# Fitting an antibody to a GIY-YIG domain

On this GIY-YIG domain-containing protein from Deinococci, the binding site mixes helix, strands and arginine-rich loops, with charged and greasy side chains close together. A binder has to cover the greasy ones without stranding charges that would otherwise sit in water.

Target sequence: MPLLARWRPLRTLPARRGREALPGVYELADEGKRLIYIGQSTRDAPNRIRQHLESSKCMKEHIRFWRYTYSRIPKAEEASEIEKYRYKHGDLPRFNRIKPTRRDGQSRYLERTTEQ

Starting antibody Fv: VH: QVQLLESGGKLVKPGGSLRLSCAASGFTFSDDHMIWIRQAPGKGLEWISYILSGTDYTIYADSLMGRFTISRDNAKNSLYLQMNSLRTEDTAVYYCARDGPFRLSPGLLVALADHWGQGTLVTVSS VL: DIVMTQSPLSLPVTPGEPASISCRSSQSHDDDDEVHLLEWYLQKPGQSPQLLIYLTSYRFSGVPDRFSGSGSGTDFTLKISRVEAEDAGVYYCMQPSGDSLTFGGGTKVEIK

Backbone model:
Amino acid sequence: MPLLARWRPLRTLPARRGREALPGVYELADEGKRLIYIGQSTRDAPNRIRQHLESSKCMKEHIRFWRYTYSRIPKAEEASEIEKYRYKHGDLPRFNRIKPTRRDGQSRYLERTTEQ
Amino acid sequence: QVQLLESGGKLVKPGGSLRLSCAASGFTFSDDHMIWIRQAPGKGLEWISYILSGTDYTIYADSLMGRFTISRDNAKNSLYLQMNSLRTEDTAVYYCARDGPFRLSPGLLVALADHWGQGTLVTVSS
Amino acid sequence: DIVMTQSPLSLPVTPGEPASISCRSSQSHDDDDEVHLLEWYLQKPGQSPQLLIYLTSYRFSGVPDRFSGSGSGTDFTLKISRVEAEDAGVYYCMQPSGDSLTFGGGTKVEIK
Repeated sequence: MPLLARWRPLRTLPARRGREALPGVYELADEGKRLIYIGQSTRDAPNRIRQHLESSKCMKEHIRFWRYTYSRIPKAEEASEIEKYRYKHGDLPRFNRIKPTRRDGQSRYLERTTEQ
Repeated sequence: QVQLLESGGKLVKPGGSLRLSCAASGFTFSDDHMIWIRQAPGKGLEWISYILSGTDYTIYADSLMGRFTISRDNAKNSLYLQMNSLRTEDTAVYYCARDGPFRLSPGLLVALADHWGQGTLVTVSS
Repeated sequence: DIVMTQSPLSLPVTPGEPASISCRSSQSHDDDDEVHLLEWYLQKPGQSPQLLIYLTSYRFSGVPDRFSGSGSGTDFTLKISRVEAEDAGVYYCMQPSGDSLTFGGGTKVEIK
């Protein structure tokens, strides 16, 4: 199930180190408010979203909305939200999909920090 | 009143199995994450396992090496811990705790281990 | 994994005097993206643990204002401005870390 927060436009991203600079699980949506990415941060989740806007090659062109929930266990909650999405929709969100490779052994962190 | 009551603790031989229960009342059990924590006699607290509300997604302390399984039955308002291949070092009081949402401000919820049961003693001895 | 180190292990205190308990996280600098959020718990003799402080410095409901938490990075402190007899017990820090919870070893506060 998606987060219980409403979609917020990108201009509402808070300043770094503000009151909302907390760990959590976040979701990103395109202009049609379709969920395209589920992510987490153990530090400043809104700032992690800002980093996607500044550095991602493909995903940044599609991001229009964001939402976020504080979590003290953001890695576990992200995994839970991705599992919910996959159960409901039959696949991962568009930008969470990991392209298959013949080489195994990529770490979970590497897969999560690189755009697929 | 929020209440959590653990049961099932007893003396078990090494290599044995045991299932603990935690009966919950006074809140909407299915809305809250639940936690198992243990405390060996004279020792500190050790987190064991976490089960998330909604998905029942589970996480475990690495030290358990897959021997323990957390589960919940929302219809019975009950949390469980299945313990297998028990060792003497598993001797402890086992607590359940709820990790329920707490509104810090109008737009910010946090999860807090705000209620703990009184514990149930598991003794693993020859 | 994270190791949480508390000091002192035992802290005898005269009623009315201040007490200070330290908690240090072993987290690596190479993992700079993680935020060190800290909780403090008190276990009074014969009782279950109870939450005192969350998010490093917020007092839980009903916790007296003589308790204060502070810290950042890897170093955290719980202070009691004037210890009372009912404050006796073992204090534990706890740090969540992405997908795990880690408790410190405990500090036993004794009333002299």

Every structure and outcome here comes from computation, and no affinity has been measured. Antibody residues carry HC (heavy chain) or LC (light chain); unlabelled residues are the target's. Numbering is sequential along each chain. The baseline is the best design so far.

## The helix face and the CDR3 loops

Trial 1. Do HC T55V, Y57R, D99G and L112I hurt binding? HC Thr55 hydrogen-bonds to Ser80, HC Tyr57 covers Ala76, Ala79 and Ser80, HC Asp99 forms a salt bridge with Arg72, and HC Leu112 grazes that arginine.

Result: Yes, predicted binding drops sharply, and no reliable pose emerges. Removing both an aromatic cover and a charge partner may be too much.

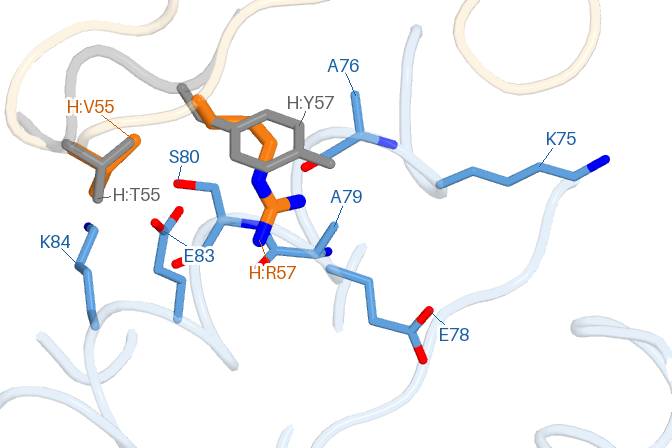
HC Y57R and T55V overlaid on the baseline pose near Ala76, Ser80 and Lys84, with old side chains gray, new ones orange and target residues blue. The close-ups each come from a single predicted structure, whose polar contacts are dashed; the text follows the consensus of the predictions, so the two can differ.

Trial 2. Can HC G107H and L112I with LC G98L out-bind the baseline? HC Gly107 has no lasting contact, HC Leu112 grazes Arg72, and LC Gly98 makes backbone hydrogen bonds with Lys75 and Ala76.

Result: Yes, it is predicted to, and it becomes the baseline. The pose shifts and HC His107 meets Arg8, a plausible gain. LC Leu98 loses the backbone bonds, but LC Asp99 now bonds to Ala76's backbone.

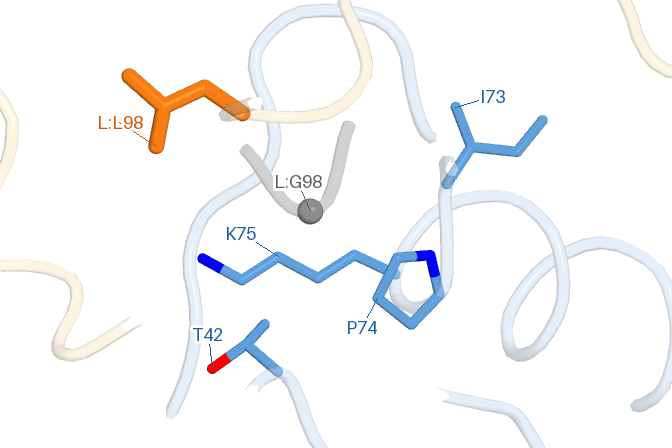
LC G98L near Ile73, Pro74 and Lys75.

Trial 3. Do HC Y57N, D99E, P106W and L108K leave binding unchanged? HC Tyr57 covers the helix, HC Asp99 pairs with Arg72, HC Pro106 has no regular partner, and HC Leu108 rests on Tyr68.

Result: No, modelled binding falls steeply, with no dependable pose. Two hydrophobic contacts give way to polar groups, which could explain it.

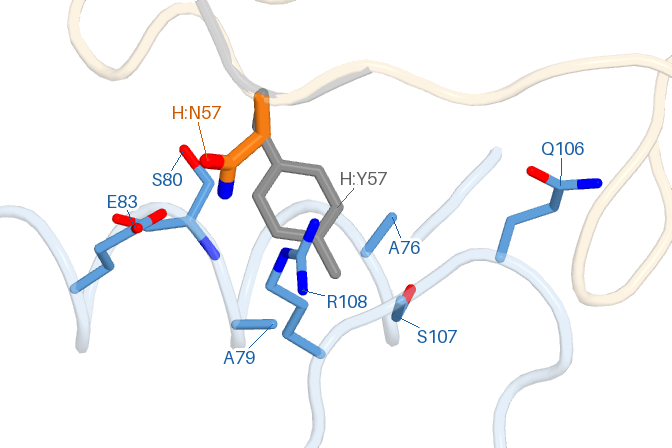
HC Y57N overlaid on the baseline pose near Ala76, Ala79 and Ser80.

## The light-chain loops and their neighbours

Trial 4. Do LC L37F and D99R hurt binding? LC Leu37 touches Tyr70, while LC Asp99 lies against Ile73 and Lys75 and hydrogen-bonds to Ala76's backbone.

Result: Yes, expected binding is much weaker, and the pose is uncertain. Arginine's side chain cannot accept a backbone hydrogen bond and may repel Lys75.

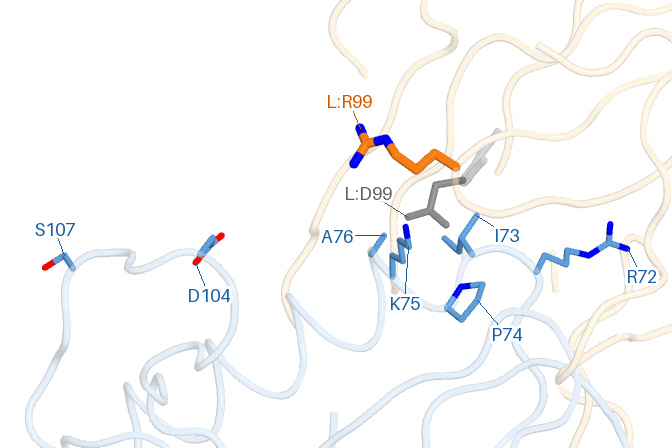
LC D99R near Ile73, Lys75 and Ala76.

Trial 5. Can HC Y57R with LC D99H beat the baseline? The old residues flank Ala76, the tyrosine covering it and the aspartate bonding to its backbone.

Result: No, it falls short in the prediction. HC Arg57 gains a salt bridge to Glu83 but leaves Ala76 and Ser80, and LC His99 keeps only Lys75. An exposed ion pair apparently cannot repay those losses.

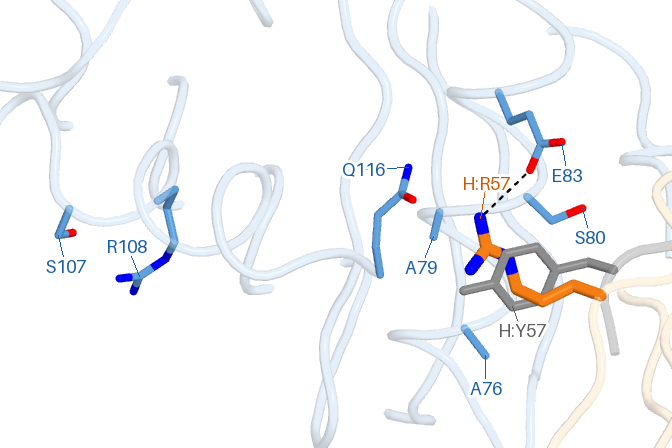
HC Y57R near Ala76, Ala79 and Glu83.

Trial 6. Do HC D99Y, H107E and L109I with LC E34P leave binding unchanged? HC Asp99 pairs with Arg72, HC His107 touches Arg8, and LC Glu34 touches Thr42. HC Leu109 contacts Leu4 and Ala5 and bonds backbone to backbone with Tyr70.

Result: No, computed binding goes down heavily, with no trustworthy pose. The forfeited salt bridge is one suspect among several.

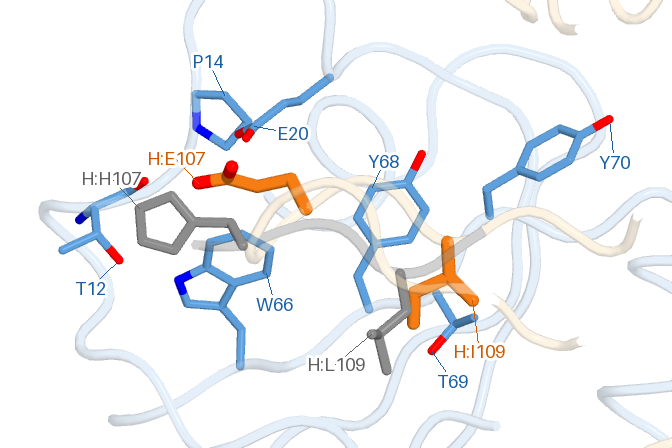
HC L109I and H107E overlaid on the baseline pose near Trp66, Tyr68 and Tyr70.

## Arg72 and the strands

Trial 7. Do HC A113L and LC L38V hurt binding? HC Ala113 only brushes Arg72, and LC Leu38 makes no persistent target contact.

Result: No, they help greatly in the prediction, and both enter the baseline. HC Leu113 now presses against Arg72, while LC Val38 stays off the target and LC Leu37 loses Tyr70. Leucine probably suits arginine's hydrocarbon stem, though the LC mutation could help indirectly.

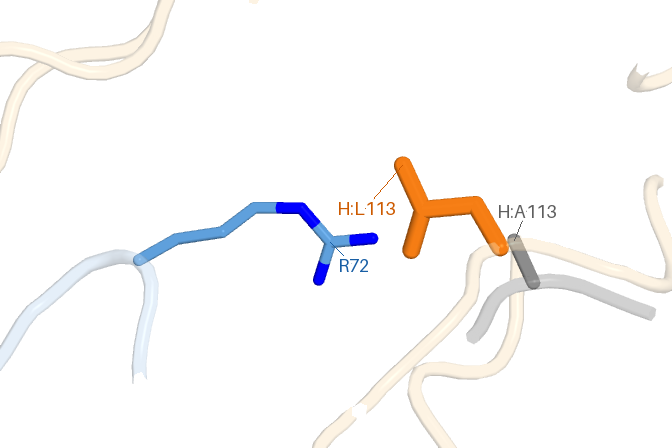
HC A113L beside Arg72.

Trial 8. Can HC L108G and L113R with LC D99S out-bind the baseline? HC Leu108 touches Leu22 and Tyr68, HC Leu113 touches Arg72, and LC Asp99 bonds to the backbone of Lys75 and Ala76.

Result: No, it is predicted to fall far short. The pose moves, and none of the new residues holds a contact. Glycine offers no side chain, serine has less reach, and arginine likely repels Arg72.

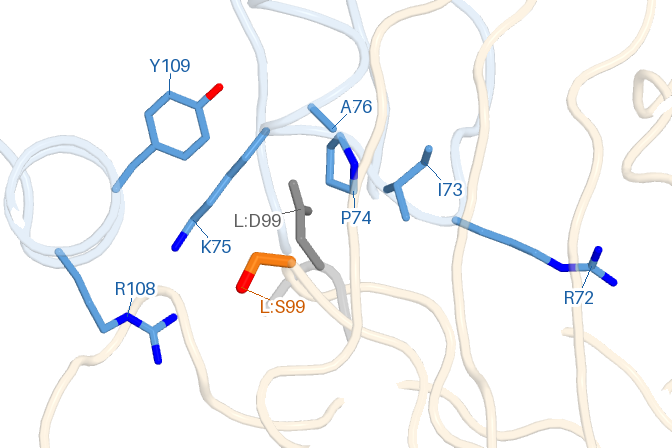
LC D99S near Ile73, Lys75 and Ala76.

Trial 9. Do HC P101Y and LC L37V leave binding unchanged? HC Pro101 rests on Leu4, and LC Leu37 on Pro23.

Result: No, modelled binding declines sharply. The antibody shifts, neither replacement finds a stable partner, and HC Tyr57 loses Ser80. The pair seems to disturb how this baseline sits.

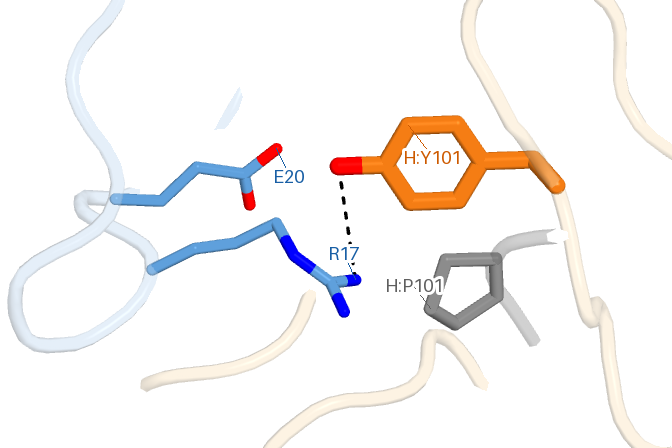
HC P101Y near Arg17 and Glu20, with the old binder overlaid on the new pose.

Trial 10. Do HC S53G, L109I and L113R with LC D99R hurt binding? HC Ser53 skims Ser80 and Lys84, HC Leu109 touches Leu4 and bonds to Tyr70, HC Leu113 meets Arg72, and LC Asp99 holds the backbone of Lys75 and Ala76.

Result: Yes, predicted binding suffers badly, and no convincing pose appears. New arginines facing Arg72 and Lys75 are a likely cause.

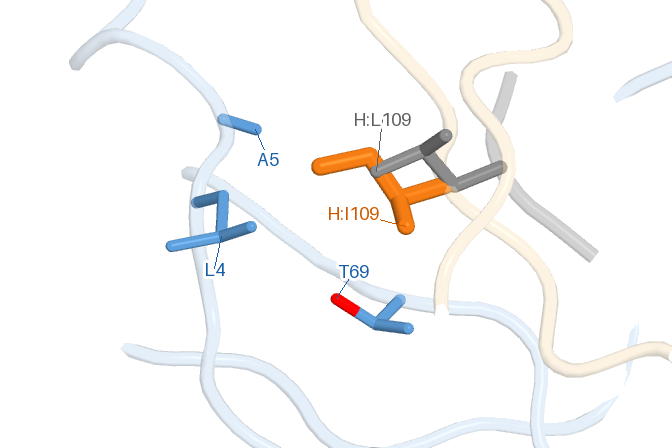
HC L109I near Leu4, Ala5 and Thr69.

## The helix edge and the surrounding loops

Trial 11. Can HC T55V and D99E outdo the baseline? HC Thr55 hydrogen-bonds to Ser80 and touches Glu83 and Lys84; HC Asp99 pairs with Arg72.

Result: No, the prediction is roughly a tie. HC Val55 gives up Ser80 but keeps the other contacts, and HC Glu99 retains the salt bridge while approaching the like-charged Glu77. Similar shape and charge seem sufficient.

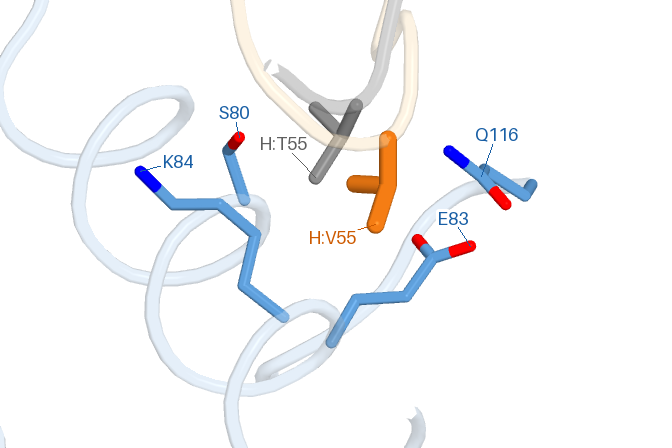
HC T55V near Ser80, Glu83 and Lys84.

Trial 12. Do HC T55V and I112L with LC L98G leave binding unchanged? HC Thr55 bonds to Ser80, HC Ile112 grazes Arg72, and LC Leu98 grazes Lys75.

Result: Yes, computed binding is about the same. HC Val55 touches Glu83 and Lys84, HC Leu112 still grazes Arg72, and LC Gly98 has no lasting contact. Reversing these two trial 2 mutations seems to cost little, which hints that HC His107 drives that earlier gain.

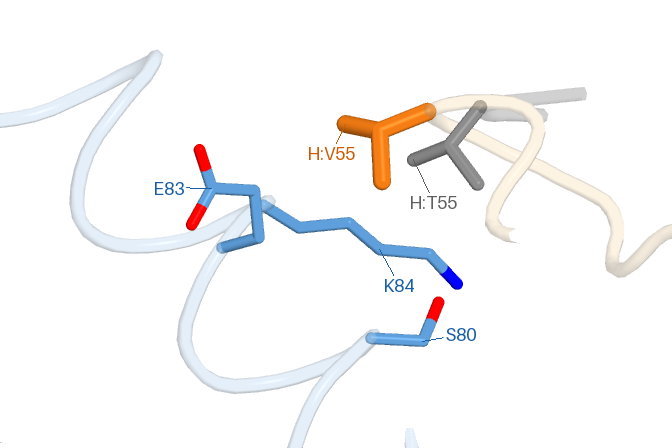
HC T55V beside Ser80, Glu83 and Lys84.

Trial 13. Do HC T55V, D99E and P101Y with LC L37V hurt binding? The old residues contact Ser80, Arg72, Leu4 and Pro23, respectively.

Result: No, predicted binding improves, and all four join the baseline. HC Val55 and HC Glu99 behave as in trial 11, while HC Tyr101 now reaches Pro2 and Thr69 and LC Val37 meets Tyr70. HC Arg103 also gains a bond to Leu4's backbone. One pair ties alone and the other loses heavily, so the benefit seems to depend on the combination; the contacts don't show why.

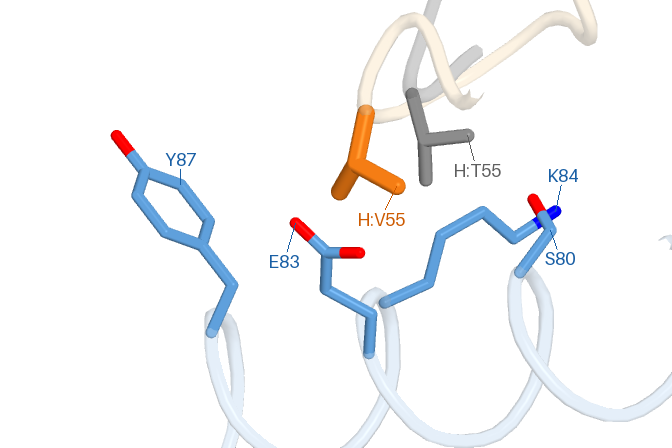
HC T55V near Ser80, Glu83, Lys84 and Tyr87.

Trial 14. Can HC Y57M with LC E39Y and P96W out-bind the baseline? HC Tyr57 covers the helix, LC Glu39 forms a salt bridge with Arg72, and LC Pro96 sits against that arginine.

Result: No, expected binding is far weaker, and the pose is unresolved. Two big rings may crowd Arg72 while depriving it of a countercharge.

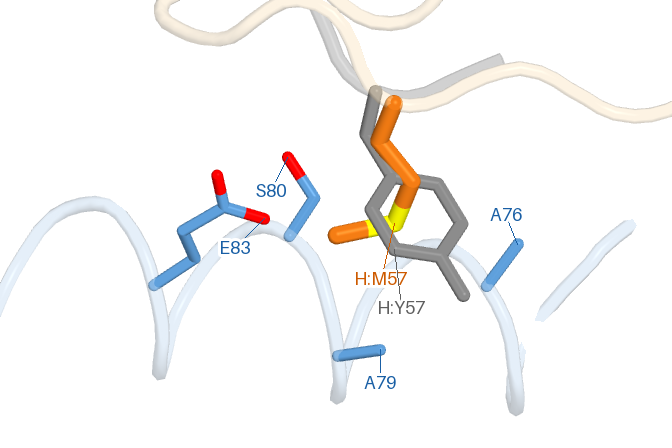
HC Y57M overlaid on the baseline pose near Ala76, Ala79 and Ser80.

Trial 15. Do HC H107G and L108F with LC D99L leave binding unchanged? HC His107 bonds to Arg8 and touches Thr12 and Trp66. HC Leu108 contacts Glu20, Tyr68 and Tyr70, and LC Asp99 holds the backbone of Lys75 and Ala76.

Result: No, modelled binding drops a long way. HC Gly107 bonds backbone to backbone with Tyr68 and HC Phe108 adds Leu22, but LC Leu99 disengages and several helix contacts vanish. The lost anchors probably outweigh these gains.

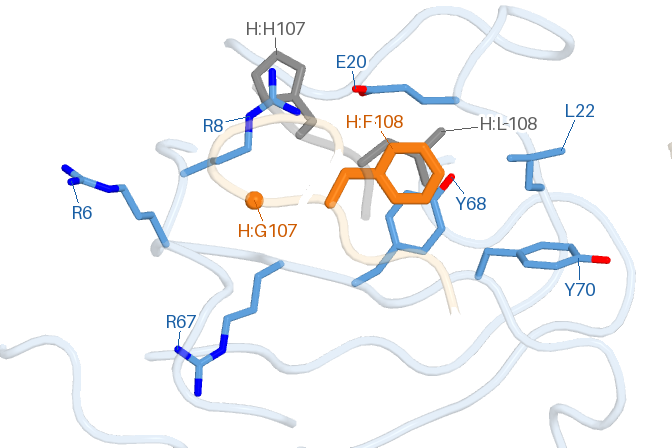
HC L108F and H107G near Arg8, Leu22, Tyr68 and Tyr70.

Trial 16. Do HC D31L, V55N and H107Q with LC D99Y hurt binding? HC Asp31 brushes Leu3, HC Val55 touches Glu83 and Lys84, HC His107 bonds to Arg8, and LC Asp99 bonds to the backbone of Lys75 and Ala76.

Result: Yes, predicted binding is much poorer. HC Leu31 settles on Leu3 and HC Asn55 bonds to Ser80, but HC Gln107 keeps only Trp66, LC Tyr99 keeps only Lys75, and HC Leu113 leaves Arg72. New contacts at the rim seem unable to replace those lost.

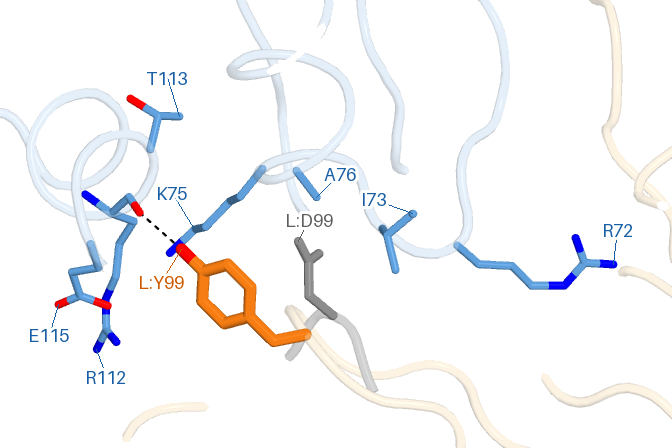
LC D99Y near Ile73, Lys75 and Ala76.

## What this target wants

The best design comes from trial 13, with a confidently modelled interface and far better predicted binding than the start. It carries HC T55V, D99E, P101Y, G107H, L112I and A113L, plus LC L37V, L38V and G98L.

Final sequence: VH: QVQLLESGGKLVKPGGSLRLSCAASGFTFSDDHMIWIRQAPGKGLEWISYILSGVDYTIYADSLMGRFTISRDNAKNSLYLQMNSLRTEDTAVYYCAREGYFRLSPHLLVAILDHWGQGTLVTVSS VL: DIVMTQSPLSLPVTPGEPASISCRSSQSHDDDDEVHVVEWYLQKPGQSPQLLIYLTSYRFSGVPDRFSGSGSGTDFTLKISRVEAEDAGVYYCMQPSLDSLTFGGGTKVEIK

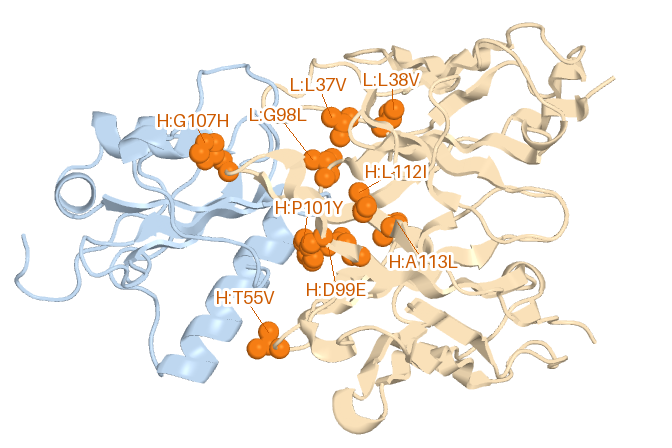
The final complex, with the target pale blue, the binder pale orange and side chains that differ from the start as orange spheres.

The predictions favor surrounding Arg72 with acids at HC 99 and LC 39 and hydrocarbon at HC 113 and LC 96. They favor tyrosine at HC 57 across the helix, aspartate at LC 99 against the backbone of Lys75 and Ala76, and histidine at HC 107 by Arg8. Leucines at HC 108 and 109 cover the strands, with the latter's backbone bonded to Tyr70.

HC 55, HC 112 and LC 98 look more forgiving, while HC Tyr101 and LC Val37 help only in combination with the mutations at HC 55 and 99. The predictions argue against positive charge facing Arg72 or Lys75, bulky rings at LC 39 and 96, and replacing HC Tyr57 or LC Asp99. No mutation is tested alone, so each preference remains an inference from combinations.